Mutating a minibinder against a lipocalin-like domain-containing protein

The target was a lipocalin-like domain-containing protein from Antarcticibacterium.

Target sequence: MKKFFVLFLSIALFAACSSDDDENPDAADPILGTWVLVDASSPLDDEFCLEKESTLTFNADNTGSSTFYLTQANCTATSSTGNWTNRGNSLYTISVPVYGDLQGSVNFSGSNKFTFTFIGGVLTFEK

Starting binder sequence: SEYARIYVSASELDEKLLNELVAEIRELFEKALQEVELEVVKEAEGRYSLKLKNDFYSPEQLIVLLFIIIRHFFKERGIKYKVEAEVLEEGENQ

Folding the sequences together gives this model.
């Protein structure tokens, strides 16, 4: 009747981001660091406690961590760790508590702000 | 392979309104540059199920995200609704 078989990626293909290979080790993906969730598009804003300081951290080794305040948790902190990936073409995979790994388009506004656009809507992060 | 099945019920939910919901869902996937397998089944008057599978999101993630989308769709229209969901396996002879 019911079989539970998870754990699958149909195509885990991303462009190797090291194509710029003069081993310029930098440079640091502009997403690196710790960001505060400052906005969520309607109706996503109903899912996040925007008056609380939800944070998302991207490390250079592609690990990350987050602490989010979600309405389903009565605005208490929910933390998780995960990985992030720059897939190229402004597409990123990020890890968010409860929602898991999300894929979306990242648009930077200077060095201190980005938006993340995915099927659920738009999240805005600032440093 | 696993898929999400989401049941949507509302007294105002007919085929035309369902087609609007489905179109909005497909547009969101298109804007996110992702493909989705989406099939619709009429379960009863005012009740439909959506069968979804996507290469990136797990069925559990699809359920969470679709609940947000469906909630917005019906609230924007002032329609009272219910949603339920499950994760199912489609054996190999799908």
């Amino acid at each position: 009747m019911k079989k539970f078989f998870v754990l699958f990626l149909s195509i885990a293909l991303f462009a190797a981001c090291s194509s710029d290979d003069d081993e310029n080790p930098d440079a640091a993906d502009p997403i690196l660091g710790t960001w505060v969730l400052v906005d969520a598009s309607s109706p996503l804003d109903d899912e996040f406690c925007l008056e609380k300081e939800s944070t998302l951290t991207f490390n250079a080794d592609n690990t990350g961590s987050s602490t989010f305040y979600l309405t389903q948790a009565n605005c208490t902190a929910t933390s998780s760790t995960g990985n992030w990936t720059n897939r190229g073409n402004s597409l990123y995979t990020i890890s968010v508590p409860v929602y898991g790994d999300l894929q979306g388009s990242v648009n930077f506004s200077g060095s201190n702000k980005f938006t993340f656009t995915f099927i659920g809507g738009v999240l805005t992060f600032e440093k | 392979s696993e898929y999400a099945r989401i049941y949507v019920s509302a007294s105002e939910l007919d085929e035309k309104l369902l087609n609007e919901l489905v179109a909005e869902i497909r547009e969101l996937f298109e804007k996110a540059l992702q493909e989705v397998e989406l099939e619709v089944v009429k379960e009863a008057e005012g009740r439909y199920s959506l069968k979804l599978k996507n290469d990136f999101y797990s069925p559990e993630q699809l359920i969470v995200l679709l609940f947000i989308i469906i909630r917005h769709f019906f609230k924007e229209r002032g329609i009272k609704y219910k949603v339920e969901a499950e994760v199912l396996e489609e054996g190999e002879n799908q």

All structures and binding outcomes here are computed predictions, and none was measured in an experiment.

1. The E60K variant was predicted to bind about as tightly as the starting design, which remained the current lead. Neither glutamate nor lysine at this position in the binder's second helix kept a steady hold on the target, which probably explains why reversing the charge mattered so little.

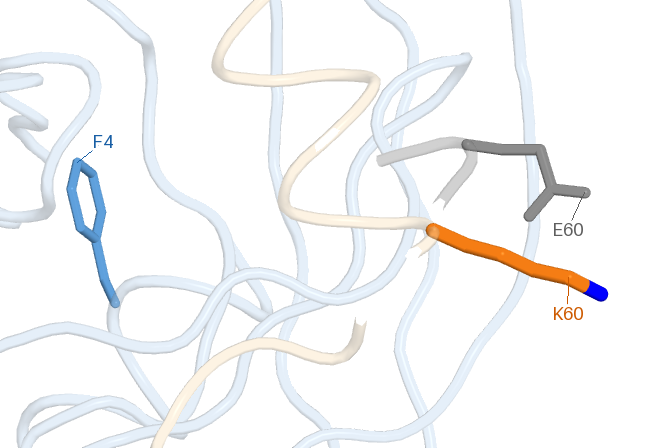
E60K near the target's Phe4, with the old side chain in gray, the new one in orange and target residues in blue. Only one of the repeated predictions is pictured each time, with dashes for its possible hydrogen bonds; the text counts only contacts that most of the models share.

2. L65K was a probable large impairment in the prediction. Leu65, on the second helix, had rested against the target's Leu102, Phe118 and Ile119, and with lysine the binder could no longer be placed reliably. Burying a charge in that hydrophobic patch was presumably too costly.

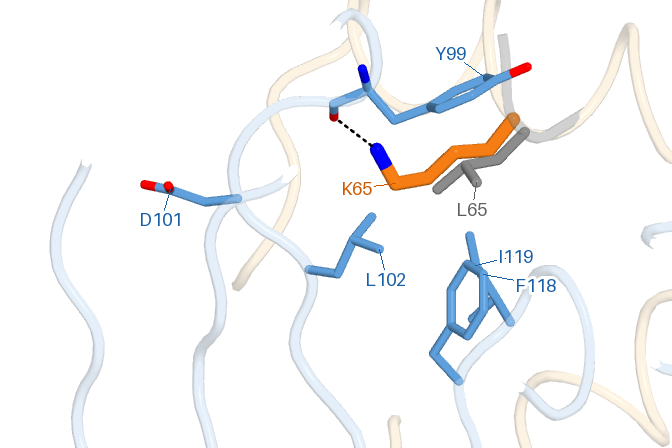
L65K with the target's Tyr99, Asp101, Leu102, Phe118 and Ile119.

3. L28A+R71K seemed to help predicted binding and became the current lead. On the first helix, Ala28 settled against the target's Ile119, which leucine had only grazed. On the second, Lys71 kept arginine's salt bridge to the target's Glu47. Neither mutation was tested alone, so I could not assign the gain.

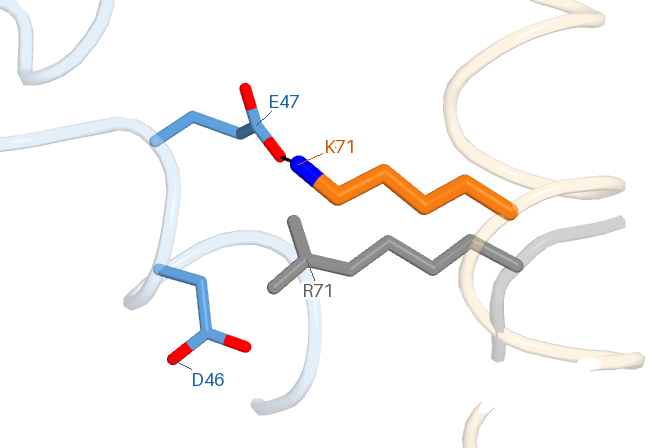
R71K with the target's Asp46 and Glu47.

4. The F29Q+Y57R candidate was predicted to bind far less tightly than the current lead, and it had no dependable placement. The binder's Phe29 had covered the target's Ile119, while loop residue Tyr57 had lain against the target's Leu102 and Ile119 and hydrogen-bonded to its Gln103 backbone. Polar replacements probably suited this greasy surface poorly, though either could have been responsible.

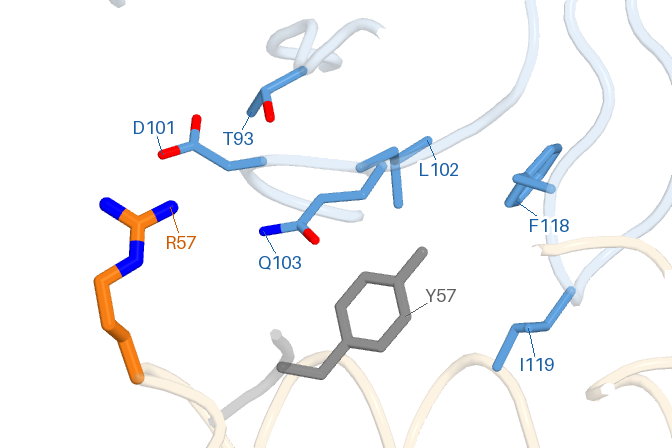
Y57R, laid onto the earlier design's pose, with the target's Thr93, Asp101, Leu102, Gln103, Phe118 and Ile119.

5. L65F came out as a probable large improvement and joined the current lead. Phenylalanine kept leucine's contacts with the target's Leu102, Phe118 and Ile119 and also reached Tyr99 and Gly120, so the broader ring apparently filled the patch better. Beside the target's Ile119, the binder's Gln34 moved in as Ala28 eased away.

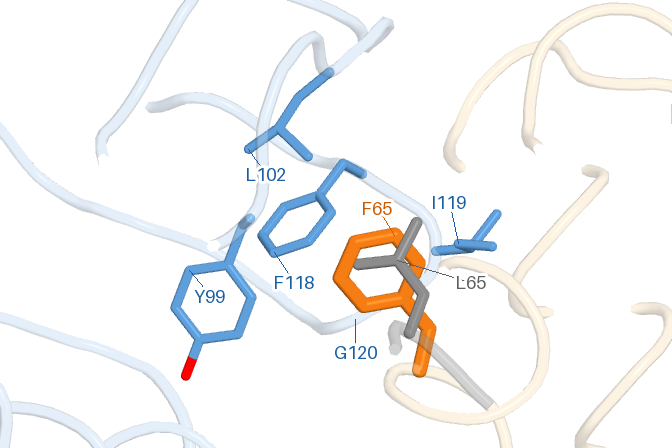
L65F with the target's Tyr99, Leu102, Phe118, Ile119 and Gly120.

6. L62V+F65L seemed to hurt predicted binding badly. Restoring leucine at binder position 65 gave up the target's Tyr99 and Gly120, and Val62, also on the second helix, lost leucine's faint contact with the target's Ile119. Losing the ring was a likely cause, given the previous candidate, but the valine may have contributed.

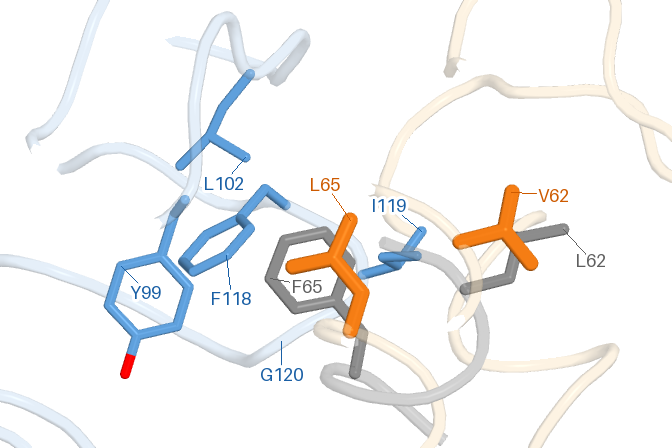
L62V+F65L with the target's Tyr99, Leu102, Phe118, Ile119 and Gly120.

7. The modelled A28V complex was about as tight as the current lead, which kept alanine. Valine sat more firmly against the target's Ile119, while a salt bridge between the binder's Lys71 and the target's Asp46 disappeared. Either these changes offset each other or neither counted for much.

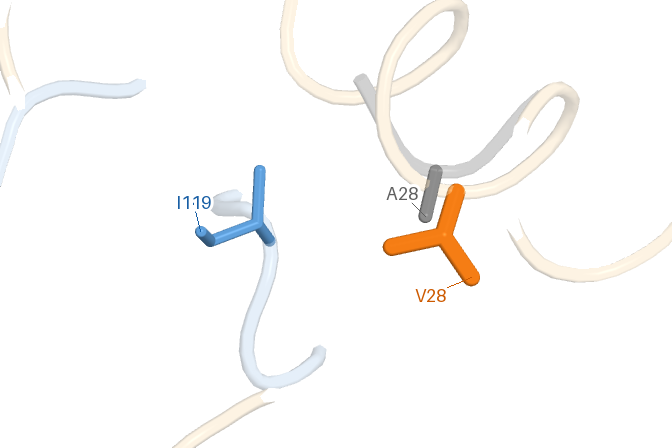
A28V with the target's Ile119.

8. For F29V+Q61F, the prediction was a probable severe impairment, with no trustworthy binding position. Valine offered less surface than the binder's Phe29 for covering the target's Ile119. Gln61, on the second helix, had hydrogen-bonded to the backbone of the target's Tyr99 and Asp101, which a phenyl ring cannot do. Either loss could have mattered.

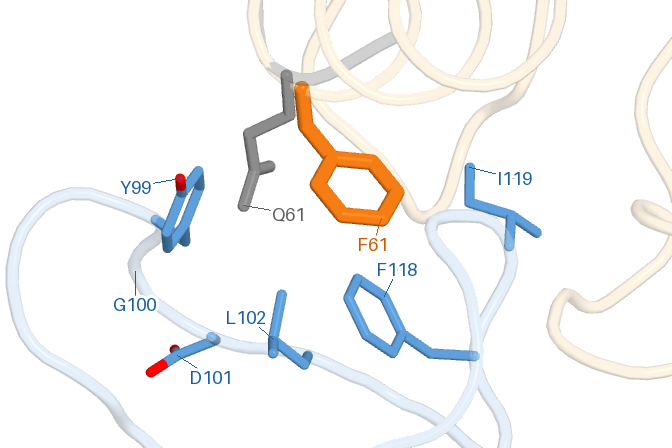
Q61F, laid onto the earlier design's pose, with the target's Tyr99, Gly100, Asp101, Leu102, Phe118 and Ile119.

9. L66I+I68L seemed to help modelled binding, and both second-helix mutations entered the current lead. Position 66 had no lasting target contact with either side chain. Ile68 had leaned on the target's Pro43 and Leu44, whereas Leu68 only brushed those residues, Glu47 and Gly120. The contacts did not explain the gain.

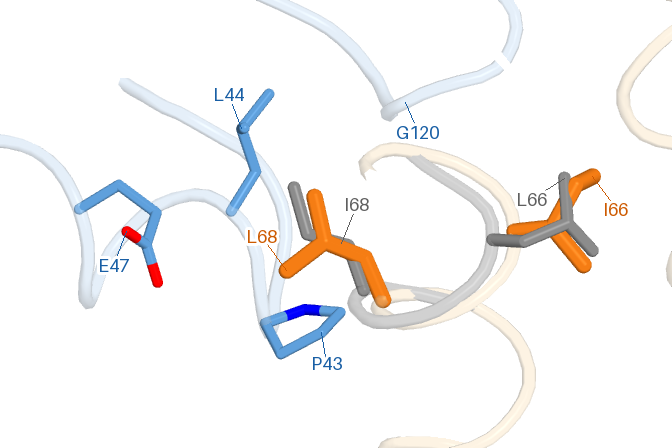
L66I+I68L with the target's Pro43, Leu44, Glu47 and Gly120.

10. K31F+I69R was expected to bind as tightly as the current lead and was not kept. Phe31, on the first helix, skimmed the target's Ser105 and Thr117 just as lysine had. On the second helix, Arg69 turned isoleucine's slight contact with the target's Ile119 into a hydrogen bond to its backbone, and the binder's Gln34 gained one to the target's Gln103. Such bonds may barely repay the cost of displacing water.

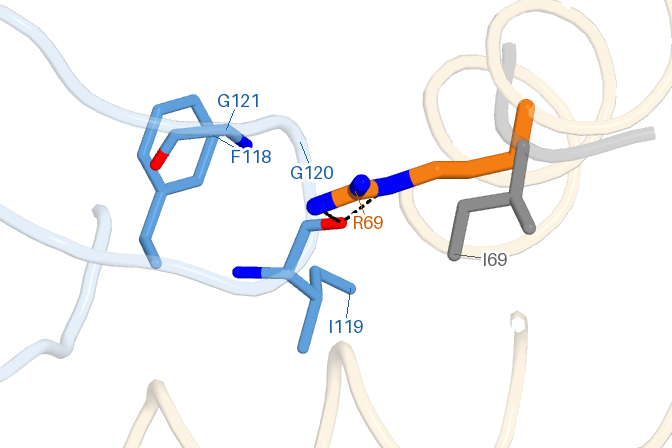
I69R with the target's Phe118, Ile119, Gly120 and Gly121.

11. A28P+Q61S was another probable large impairment, and the prediction did not settle on a convincing complex. The binder's Ala28 had hardly met the target's Ile119, but proline could have distorted the first helix. Serine was probably too short to replace Gln61's bonds to the backbone of the target's Tyr99 and Asp101. The two effects could not be separated.

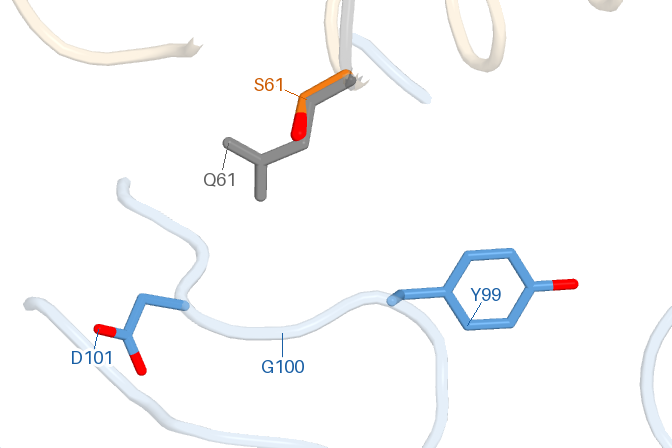
Q61S, laid onto the earlier design's pose, with the target's Tyr99, Gly100 and Asp101.

12. A28L seemed not to matter for predicted binding, so alanine stayed. Both side chains only grazed the target's Ile119. This reversal hinted that R71K had supplied the gain in candidate 3, although the binder had changed elsewhere since then.

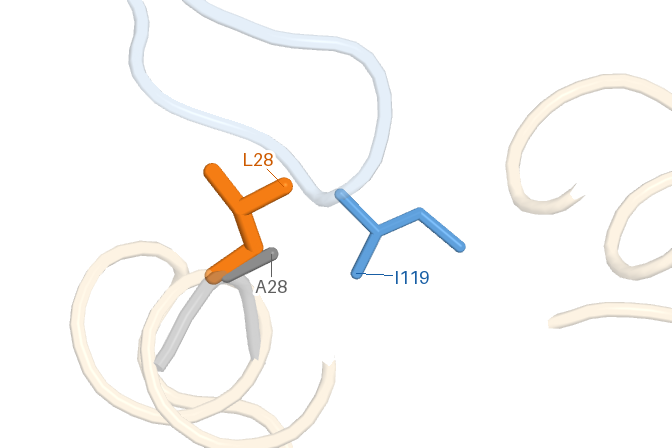
A28L with the target's Ile119, the old binder laid onto the new pose.

13. The F65W variant was computed to bind about as tightly as the current lead, which kept phenylalanine. Tryptophan met the same target residues, Tyr99, Leu102, Phe118, Ile119 and Gly120, and the binder's Leu68 drew closer to the target's Leu44. The patch apparently had room for a larger ring, but phenylalanine already covered its useful surface.

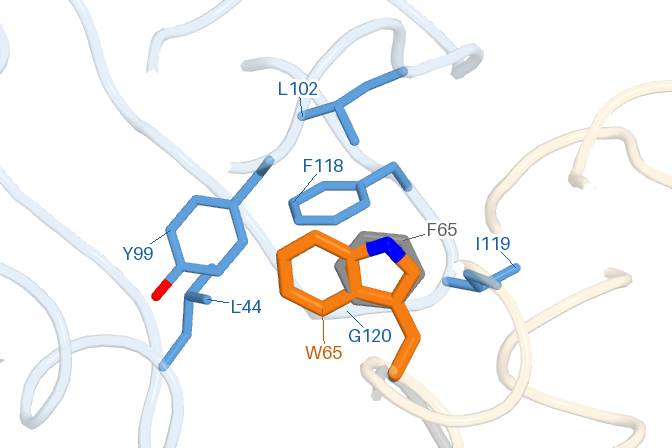
F65W with the target's Leu44, Tyr99, Leu102, Phe118, Ile119 and Gly120.

14. F56I+Q61N was modelled as a probable major impairment. Phe56, in a binder loop, had spread across the target's Thr93, Asp101, Leu102 and Gln103, but isoleucine reached only Gln103. Asn61, shorter than glutamine, held the backbone of the target's Asp101 and lost Tyr99. The binder's Leu33 and Gln34 also lost contacts, and a salt bridge from its Lys71 to the target's Glu47 did not compensate.

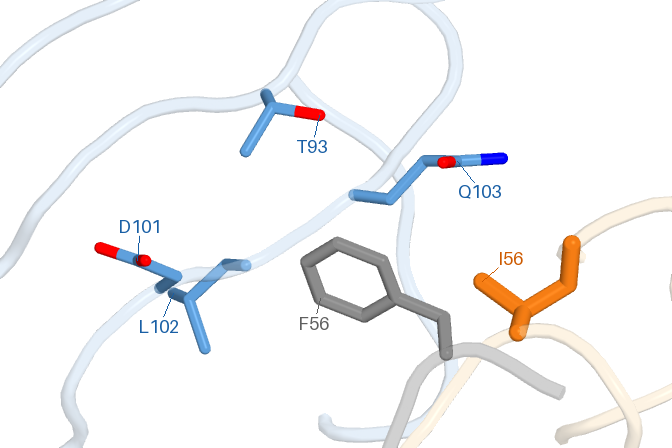
F56I with the target's Thr93, Asp101, Leu102 and Gln103.

15. L33I+F56L seemed to hurt predicted binding greatly. Leu56 likewise kept only the target's Gln103, while Ile33, in the loop after the first helix, held the target's Leu91 but let go of Ser105. The Lys71 salt bridge again formed without rescuing the candidate. The repeated pattern suggested that binder position 56 needed a broad, flat ring, though it was never mutated alone.

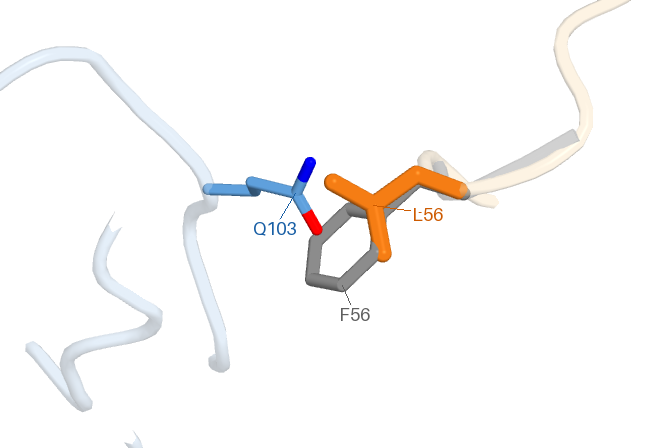
F56L with the target's Gln103, the old binder laid onto the new pose.

16. The Q34E+V64Y complex was predicted to be as tight as the current lead, and neither mutation was kept. Loop residue Gln34 had rested on the target's Gln103; glutamate hydrogen-bonded to it and reached Ile119. On the second helix, Val64 had met the target's Tyr99, whereas tyrosine contacted and hydrogen-bonded to both Tyr99 and Glu47. The binder's Leu33 lost the target's Ser105, and once more the added polar contacts brought no net benefit.

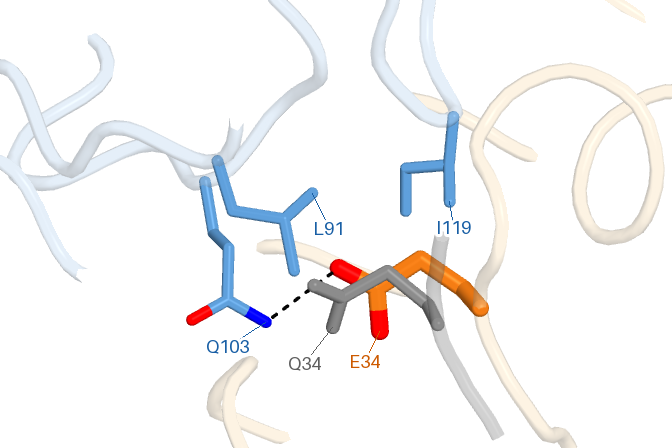
Q34E with the target's Leu91, Gln103 and Ile119.

17. L62S was a probable large impairment in the model. The binder's Leu62 had scarcely reached the target's Ile119, and serine made no steady contact. Yet the neighbouring loops shifted: the binder's Leu33 left the target's Leu91 and Ser105, while its Gln34, Phe56 and Tyr57 formed new hydrogen bonds with the target. I inferred that Leu62 supported the binder's own packing, a role that valine may also have filled poorly in candidate 6.

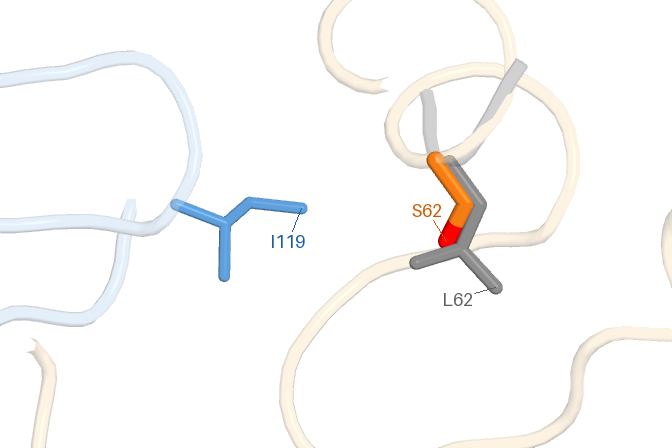
L62S with the target's Ile119.

The best design overall was candidate 9, which carried L28A+L65F+L66I+I68L+R71K. It had a confidently modelled interface and was predicted to bind far better than the starting design.

Final binder sequence: SEYARIYVSASELDEKLLNELVAEIREAFEKALQEVELEVVKEAEGRYSLKLKNDFYSPEQLIVFIFLIIKHFFKERGIKYKVEAEVLEEGENQ

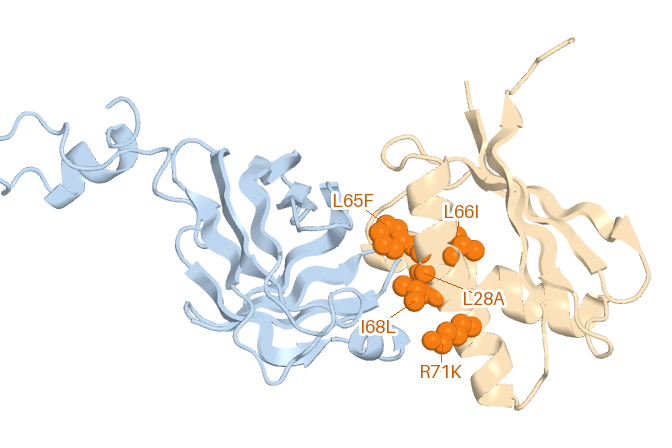
The whole final complex, with the target in pale blue, the binder in pale orange and the side chains that differ from the start as orange spheres.

The predictions favored a binder that covered the target's hydrophobic patch of Tyr99, Leu102, Phe118 and Ile119. The clearest preference was for an aromatic ring at binder position 65, where phenylalanine and tryptophan did equally well, leucine much worse, and lysine worse still. They also favored keeping the rings of Phe29 and Tyr57 against the target's Ile119, Phe56 across its Thr93 and Asp101 to Gln103, and Gln61 with the length and polarity to bond to its Tyr99 and Asp101 backbone. The evidence for those positions came only from paired mutations. The binder's Ala32, Leu33, Gln34, Val64 and His72 completed the interface.

The changes to avoid were a charge at binder position 65, loss of the aromatic rings, a shorter or nonpolar residue at 61, serine in place of Leu62, and possibly proline in the first helix. Position 60 tolerated charge reversal, and position 28 accepted alanine, valine or leucine. Extra hydrogen bonds and salt bridges brought no evident gain in predicted binding.